# Mutations in a minibinder against an HPr family phosphocarrier protein

The binder covered a largely helical surface of the HPr family phosphocarrier protein from Ferrimonas aestuarii, comprising a hydrophobic patch, several polar side chains and an exposed arginine. All structures were computed, and every effect on binding was judged from the modelled interface rather than measured.

Target sequence: MSLTRRLKVVNRLGLHARAATRLAQVANSFDAEIEVSHGDQQASANSVLALLMLQTCQGEEVEVHCSGEQAEQAMDAITTLFSSRFDEED

Starting binder, 77 residues: SIEMKVDALIRKLVREFAKALKSDDIKLLRRMHKNLAGDVKNVVGDPDIDPKDVTILRMLLQDFKNLVEKKEREANQ

The predicted pose of the binder on its target:
Amino acid sequence: MSLTRRLKVVNRLGLHARAATRLAQVANSFDAEIEVSHGDQQASANSVLALLMLQTCQGEEVEVHCSGEQAEQAMDAITTLFSSRFDEED
Amino acid sequence: SIEMKVDALIRKLVREFAKALKSDDIKLLRRMHKNLAGDVKNVVGDPDIDPKDVTILRMLLQDFKNLVEKKEREANQ
Repeated sequence: MSLTRRLKVVNRLGLHARAATRLAQVANSFDAEIEVSHGDQQASANSVLALLMLQTCQGEEVEVHCSGEQAEQAMDAITTLFSSRFDEED
Repeated sequence: SIEMKVDALIRKLVREFAKALKSDDIKLLRRMHKNLAGDVKNVVGDPDIDPKDVTILRMLLQDFKNLVEKKEREANQ
């Protein structure tokens, strides 16, 4: 199964080290292949370094693609993580 | 401060990762990983470090190691 969704980075610091680490931790808990795209760059959500290289800032959108056994569960968790600002206060 | 050292090391890891993506020089990649591993060891050894930052640095170092291993596999084909 394959799902694609556009998600907005609403936290003030963008997809920085702590946010990217949290995303990778959430992504690793599912039996799914997860790819994050920003512009012409792509990163496996399993790699914090690759996510950081996307250089996504507040207000920008990413495209998230989930496939595999738990693709729906992974997408739901990632959507929640983005909407909760990666558990950051601002 | 330790927070500044953590931030500086994260930026170095990202910069070195970008260089590593463009390189097929396995000996260079291994030296880069060894150097970064030493840097991480020194910073995480600071008693004032936030445990969350230890986790971040260790995951970043592992990501670098995984890239080097991927490059090694590709070079053996």

The hydrophobic patch consisted of target V48, L49, L52 and M53, with target A17, R18, T21 and Q25 on a neighboring helix. Helices 1 and 3 of the binder lay across this surface. Every mutation below was made in the binder, on the running best of that step.

## Helix 3 and the hydrophobic patch

Step 1 introduced L60W in helix 3, where the leucine had packed against target V48 and L49. The mutation was predicted to impair binding severely, and the complex could no longer be modelled with confidence. The rigid indole ring was probably too large for the space between the two proteins.

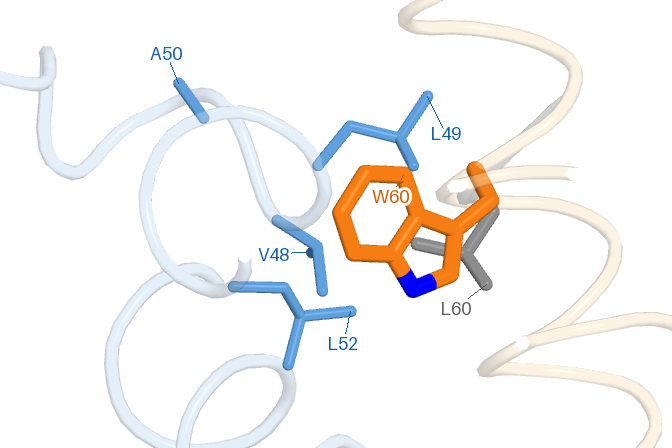
L60W overlaid on the earlier pose near target V48, L49, A50 and L52, with the old side chain gray, the new one orange and target residues blue. The close-ups each come from a single predicted structure, whose polar contacts are dashed; some don't hold up in repeat predictions, and the text doesn't count them.

Step 2 tested T55V, at a helix 3 residue that only grazed target Q25. The change was predicted to be tolerated, with no clear gain, and was not kept. Valine made the same marginal contact, suggesting that the threonine hydroxyl contributed little.

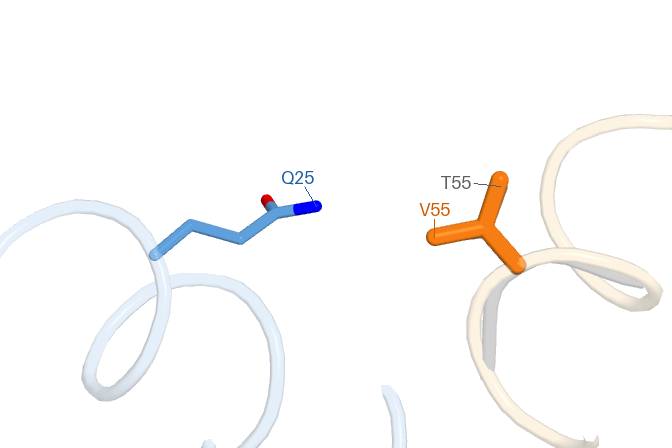
T55V beside target Q25.

Step 3 combined F17M and D63I. Binder F17 had rested on target L49 and M53, while binder D63 had touched target S47 and L49 and hydrogen-bonded to the backbone of target V48 and L49. The pair was computed to be highly unfavorable and gave no reliable binding geometry. Isoleucine cannot accept those hydrogen bonds and methionine lacks the broad aromatic face, so either loss could have been responsible.

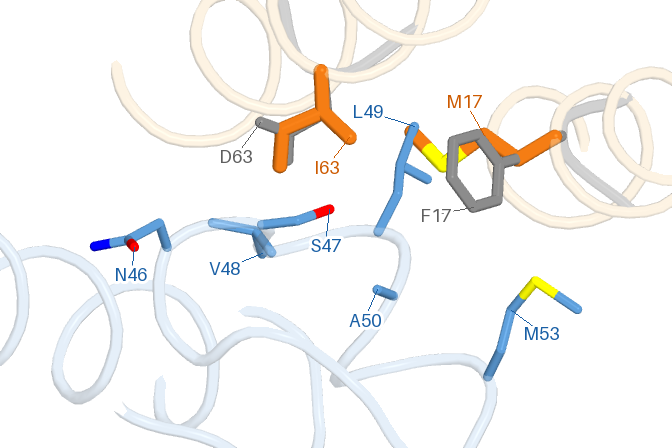
D63I and F17M overlaid on the earlier pose, with target N46 to A50 and M53.

In step 4, A18V replaced an alanine lying against target M53, and L60R replaced the leucine on target V48 and L49. This variant came out far behind in the prediction, with its placement uncertain. Burying a charge among nonpolar side chains was a likely cost, although the bulkier valine may also have interfered.

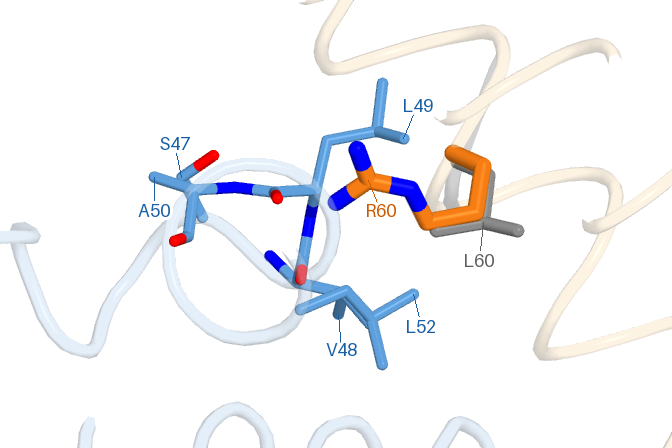
L60R overlaid on the earlier pose, with target S47 to A50 and L52.

Step 5 paired I10Y, at a helix 1 contact with target A17, with D63F, at the aspartate bonded to the target backbone. The modelled interaction became much weaker, and no dependable complex emerged. Phenylalanine could not have maintained the hydrogen bonds, and tyrosine may have added crowding.

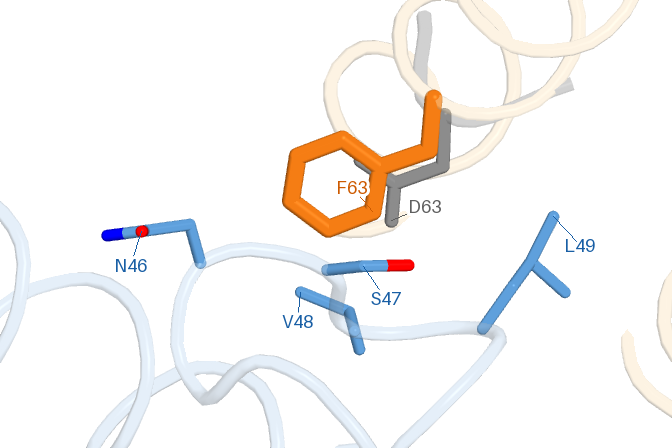
D63F overlaid on the earlier pose, with target N46 to L49.

## Helix 1 and the flanking contacts

Step 6 made I10T and N42R. Binder I10 had packed against target A17, whereas binder N42, in helix 2, had no persistent partner on the target. Together they were predicted to improve binding, and the variant became the running best. The threonine just brushed target A17 and L52, and the arginine likewise found no lasting partner. These contacts did not explain the gain, and neither mutation was tested alone.

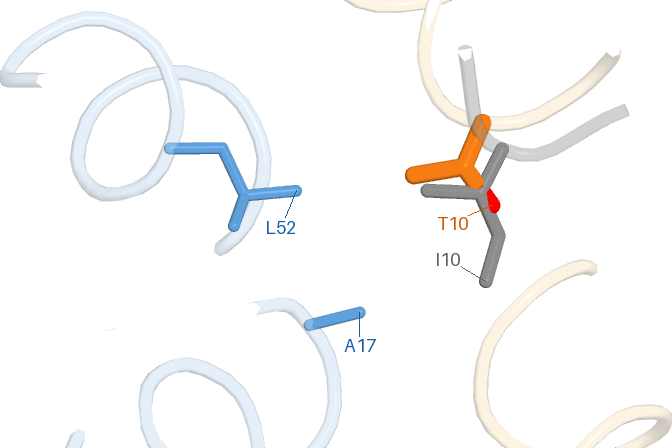
I10T with target A17 and L52.

Step 7 joined L13V, at a residue in slight contact with target L49, to D53I, at an aspartate forming a salt bridge with target R18. The combination was predicted to be very damaging, and the binder's position became unreliable. Removing the charge pair was the more obvious explanation, but the shorter valine could also have disturbed the binder's own packing.

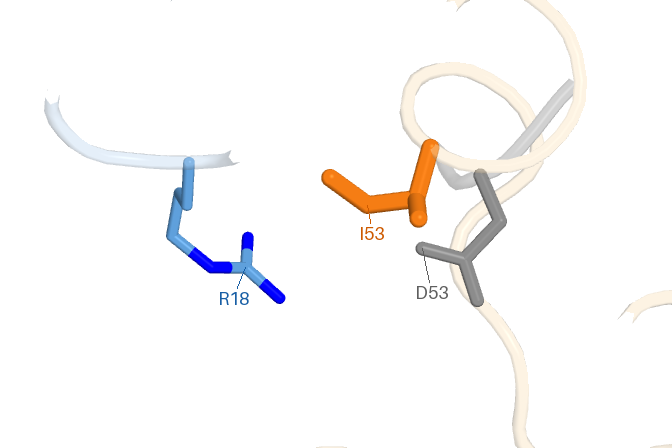
D53I beside target R18.

Step 8 introduced L13Y and L21M in helix 1, where the leucines had respectively skimmed target L49 and packed against target M53. The modelled interaction weakened sharply. Neither new side chain kept a consistent hold on the target. Binder F17 lost target A50 and M53, and binder L60 lost target V48. Meanwhile, binder E3 formed a salt bridge with target R18, and binder T10 settled on target A17. The binder appeared to have shifted, giving up hydrophobic packing for contacts near its N terminus.

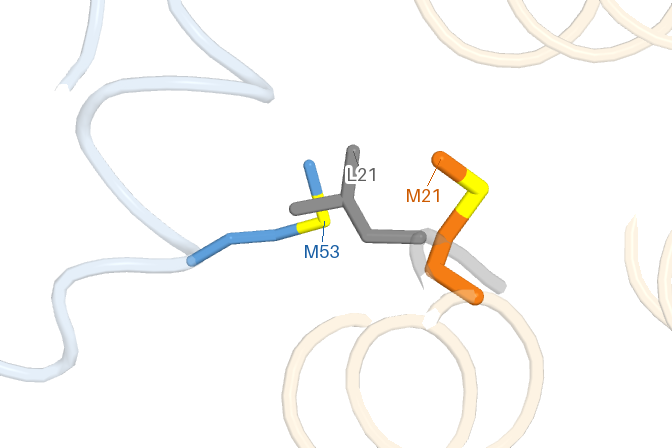
L21M and target M53, with the previous binder overlaid on the new pose.

Step 9 tested F17H with L60I. Binder F17 by then covered target L49, A50 and M53, and binder L60 still met target V48 and L49. Binding was predicted to be greatly impaired, and the model offered no trustworthy arrangement. Histidine may have been too polar for this patch, or the β-branched isoleucine may have fitted poorly.

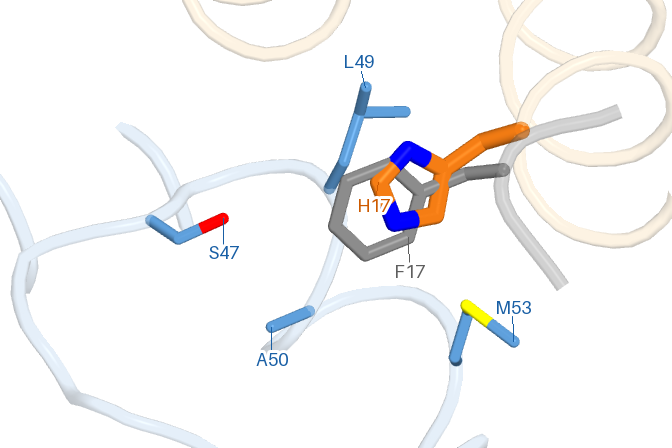
F17H with target S47, L49, A50 and M53.

## Packing against target V48, L49 and M53

Step 10 combined A18M, at the alanine facing target M53, with L60W, at the leucine facing target V48 and L49. The result was computed to be strongly unfavorable, without a well-defined complex. Because L60W had done the same alone, the step revealed little about A18M.

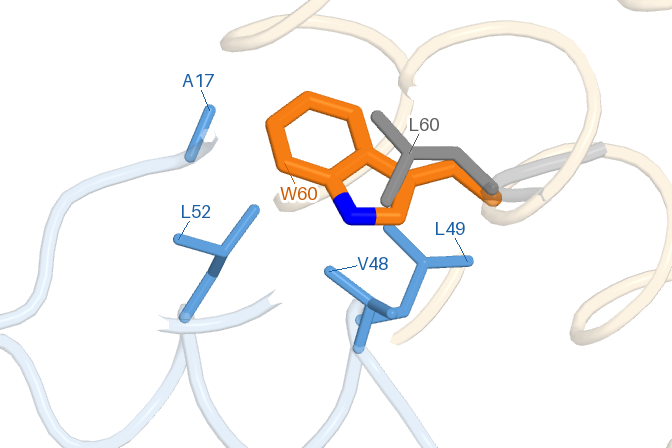
L60W overlaid on the earlier pose, with target A17, V48, L49 and L52.

Step 11 made the single mutation L60M, again replacing the leucine on target V48 and L49. The modelled interaction became much stronger, and this design took over as the running best. Methionine contacted the same two residues, so the benefit probably lay in the quality of fit. Similar to leucine in volume but unbranched and flexible, it could plausibly follow the surface in a way that a rigid tryptophan could not.

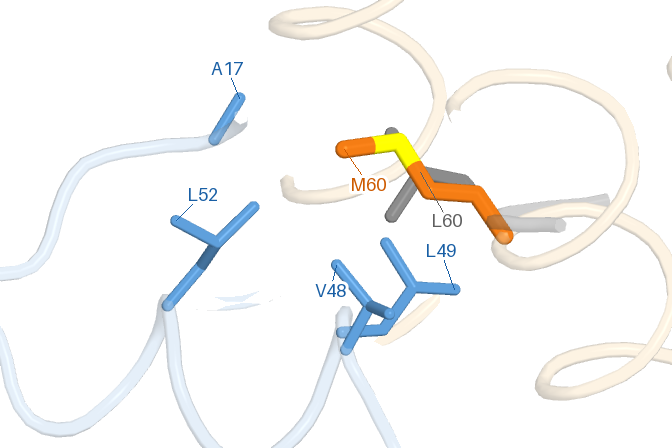
L60M with target A17, V48, L49 and L52.

Step 12 tested L21F at the helix 1 leucine that lay against target M53. It came out behind in the prediction. The phenylalanine made no sustained contact with the target, suggesting that its ring could not occupy the leucine's place. Methionine at this position had also lost the contact, although alongside a second mutation.

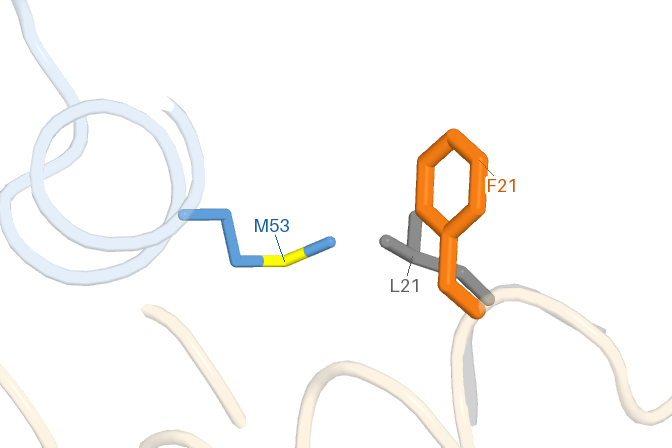
L21F with target M53.

## Helix 3 and the polar side of the site

Step 13 introduced K52D and I56S. Binder K52 had no stable target contact, and binder I56 packed against target R18 and T21. The pair was predicted to be advantageous and was carried forward as the running best. Binder D52 now lay against target R18, binder S56 touched and hydrogen-bonded to target T21, and binder M60 additionally reached target L52. Reversing the charge near the arginine and giving the threonine a polar partner could both have helped, and the smaller serine may have let the helix sit closer.

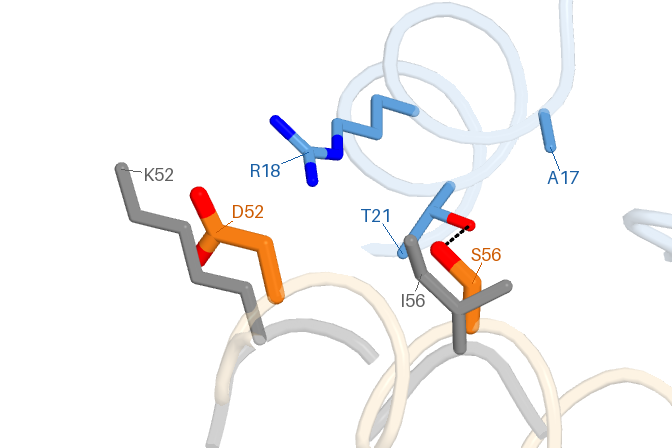
I56S and K52D with target A17, R18 and T21.

Step 14 paired L21W, at the contact with target M53, with D63F, at the aspartate that touched target S47 and bonded to the backbone of target V48 and L49. The variant fell far behind in the prediction and could not be placed confidently. Loss of the hydrogen bonds was again a plausible cause, as was a still larger ring at binder position 21.

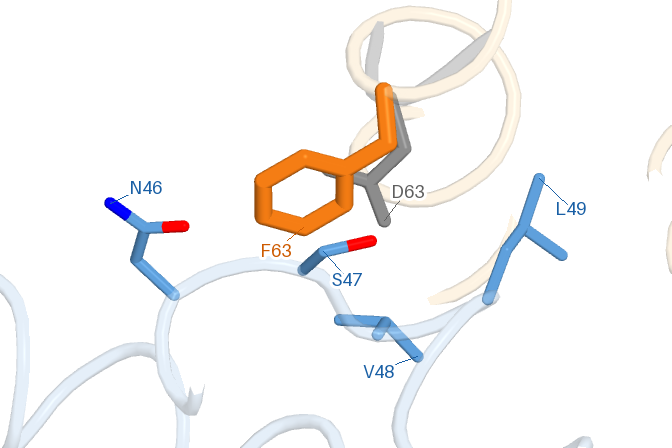
D63F overlaid on the earlier pose, with target N46 to L49.

Step 15 made D50Y and F64L. Binder D50, in a loop, had formed a salt bridge with target R18, and binder F64 had lightly touched target L49. The modelled interaction became weaker. The tyrosine only grazed the arginine. Binder L64 packed against target L49 and binder V14 gained target M53, but binder D63 lost its packing on target L49. The added nonpolar contacts apparently did not make up for that loss and the missing salt bridge.

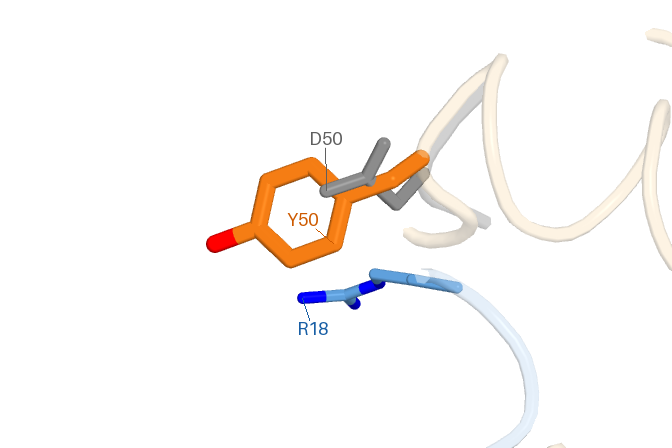
D50Y beside target R18.

Step 16 combined V14I, at a contact with target L52, and M59E, at a methionine spanning target A24, Q25 and V48. The mutations were predicted to impair binding. Isoleucine kept the contact with target L52 and binder D50 added packing on target R18, but the glutamate made only glancing contact with target T21 and V48. Replacing a broad nonpolar contact with a charged group was the likelier cause, though it was not isolated.

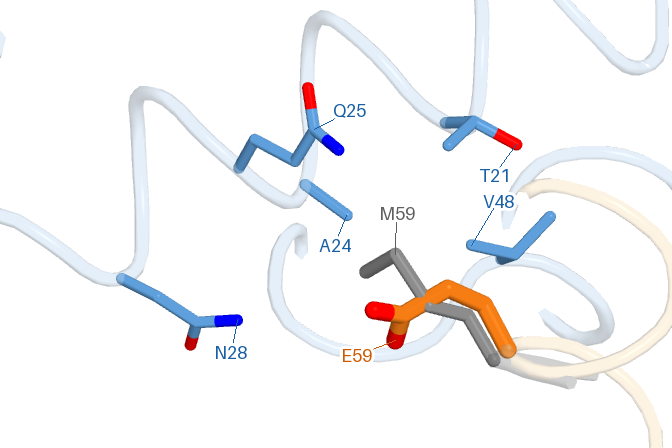
M59E with target T21, A24, Q25, N28 and V48.

## The resulting interface

The best design overall came from step 13 and carried I10T, N42R, K52D, I56S and L60M. Its interface was modelled with confidence, and it was predicted to bind much more favorably than the starting design.

Final binder: SIEMKVDALTRKLVREFAKALKSDDIKLLRRMHKNLAGDVKRVVGDPDIDPDDVTSLRMMLQDFKNLVEKKEREANQ

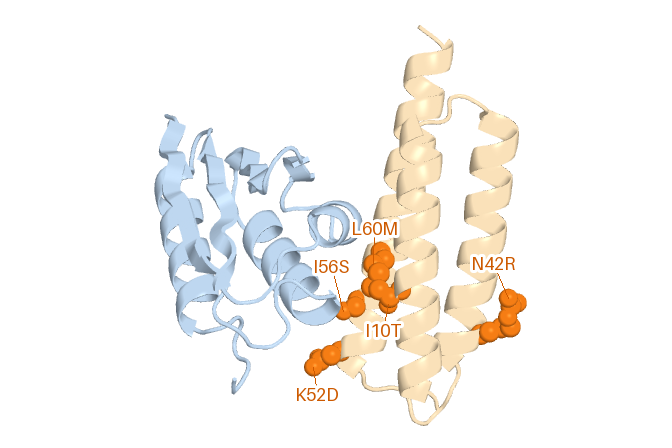
The whole final complex, with the target pale blue, the binder pale orange and side chains that differ from the start as orange spheres.

The predictions favored closely fitting nonpolar side chains over the target's hydrophobic patch. The clearest preference was for methionine at binder position 60, against target V48, L49 and L52. Binder V14, F17, A18 and L21 covered target L49, A50, L52 and M53 between them, and binder M59 extended the packing to target A24 and Q25.

Around that patch, the predictions favored polar partners: aspartate at binder position 63 for the backbone of target V48 and L49, aspartates at binder positions 50 and 53 for salt bridges with target R18, and binder D52 together with S56 facing target R18 and T21. Most of these preferences were inferred from paired mutations. The predictions argued against aromatic rings at binder positions 21 and 60, charges at binder positions 59 and 60, and hydrophobic replacements for the aspartates that met the target's arginine and backbone.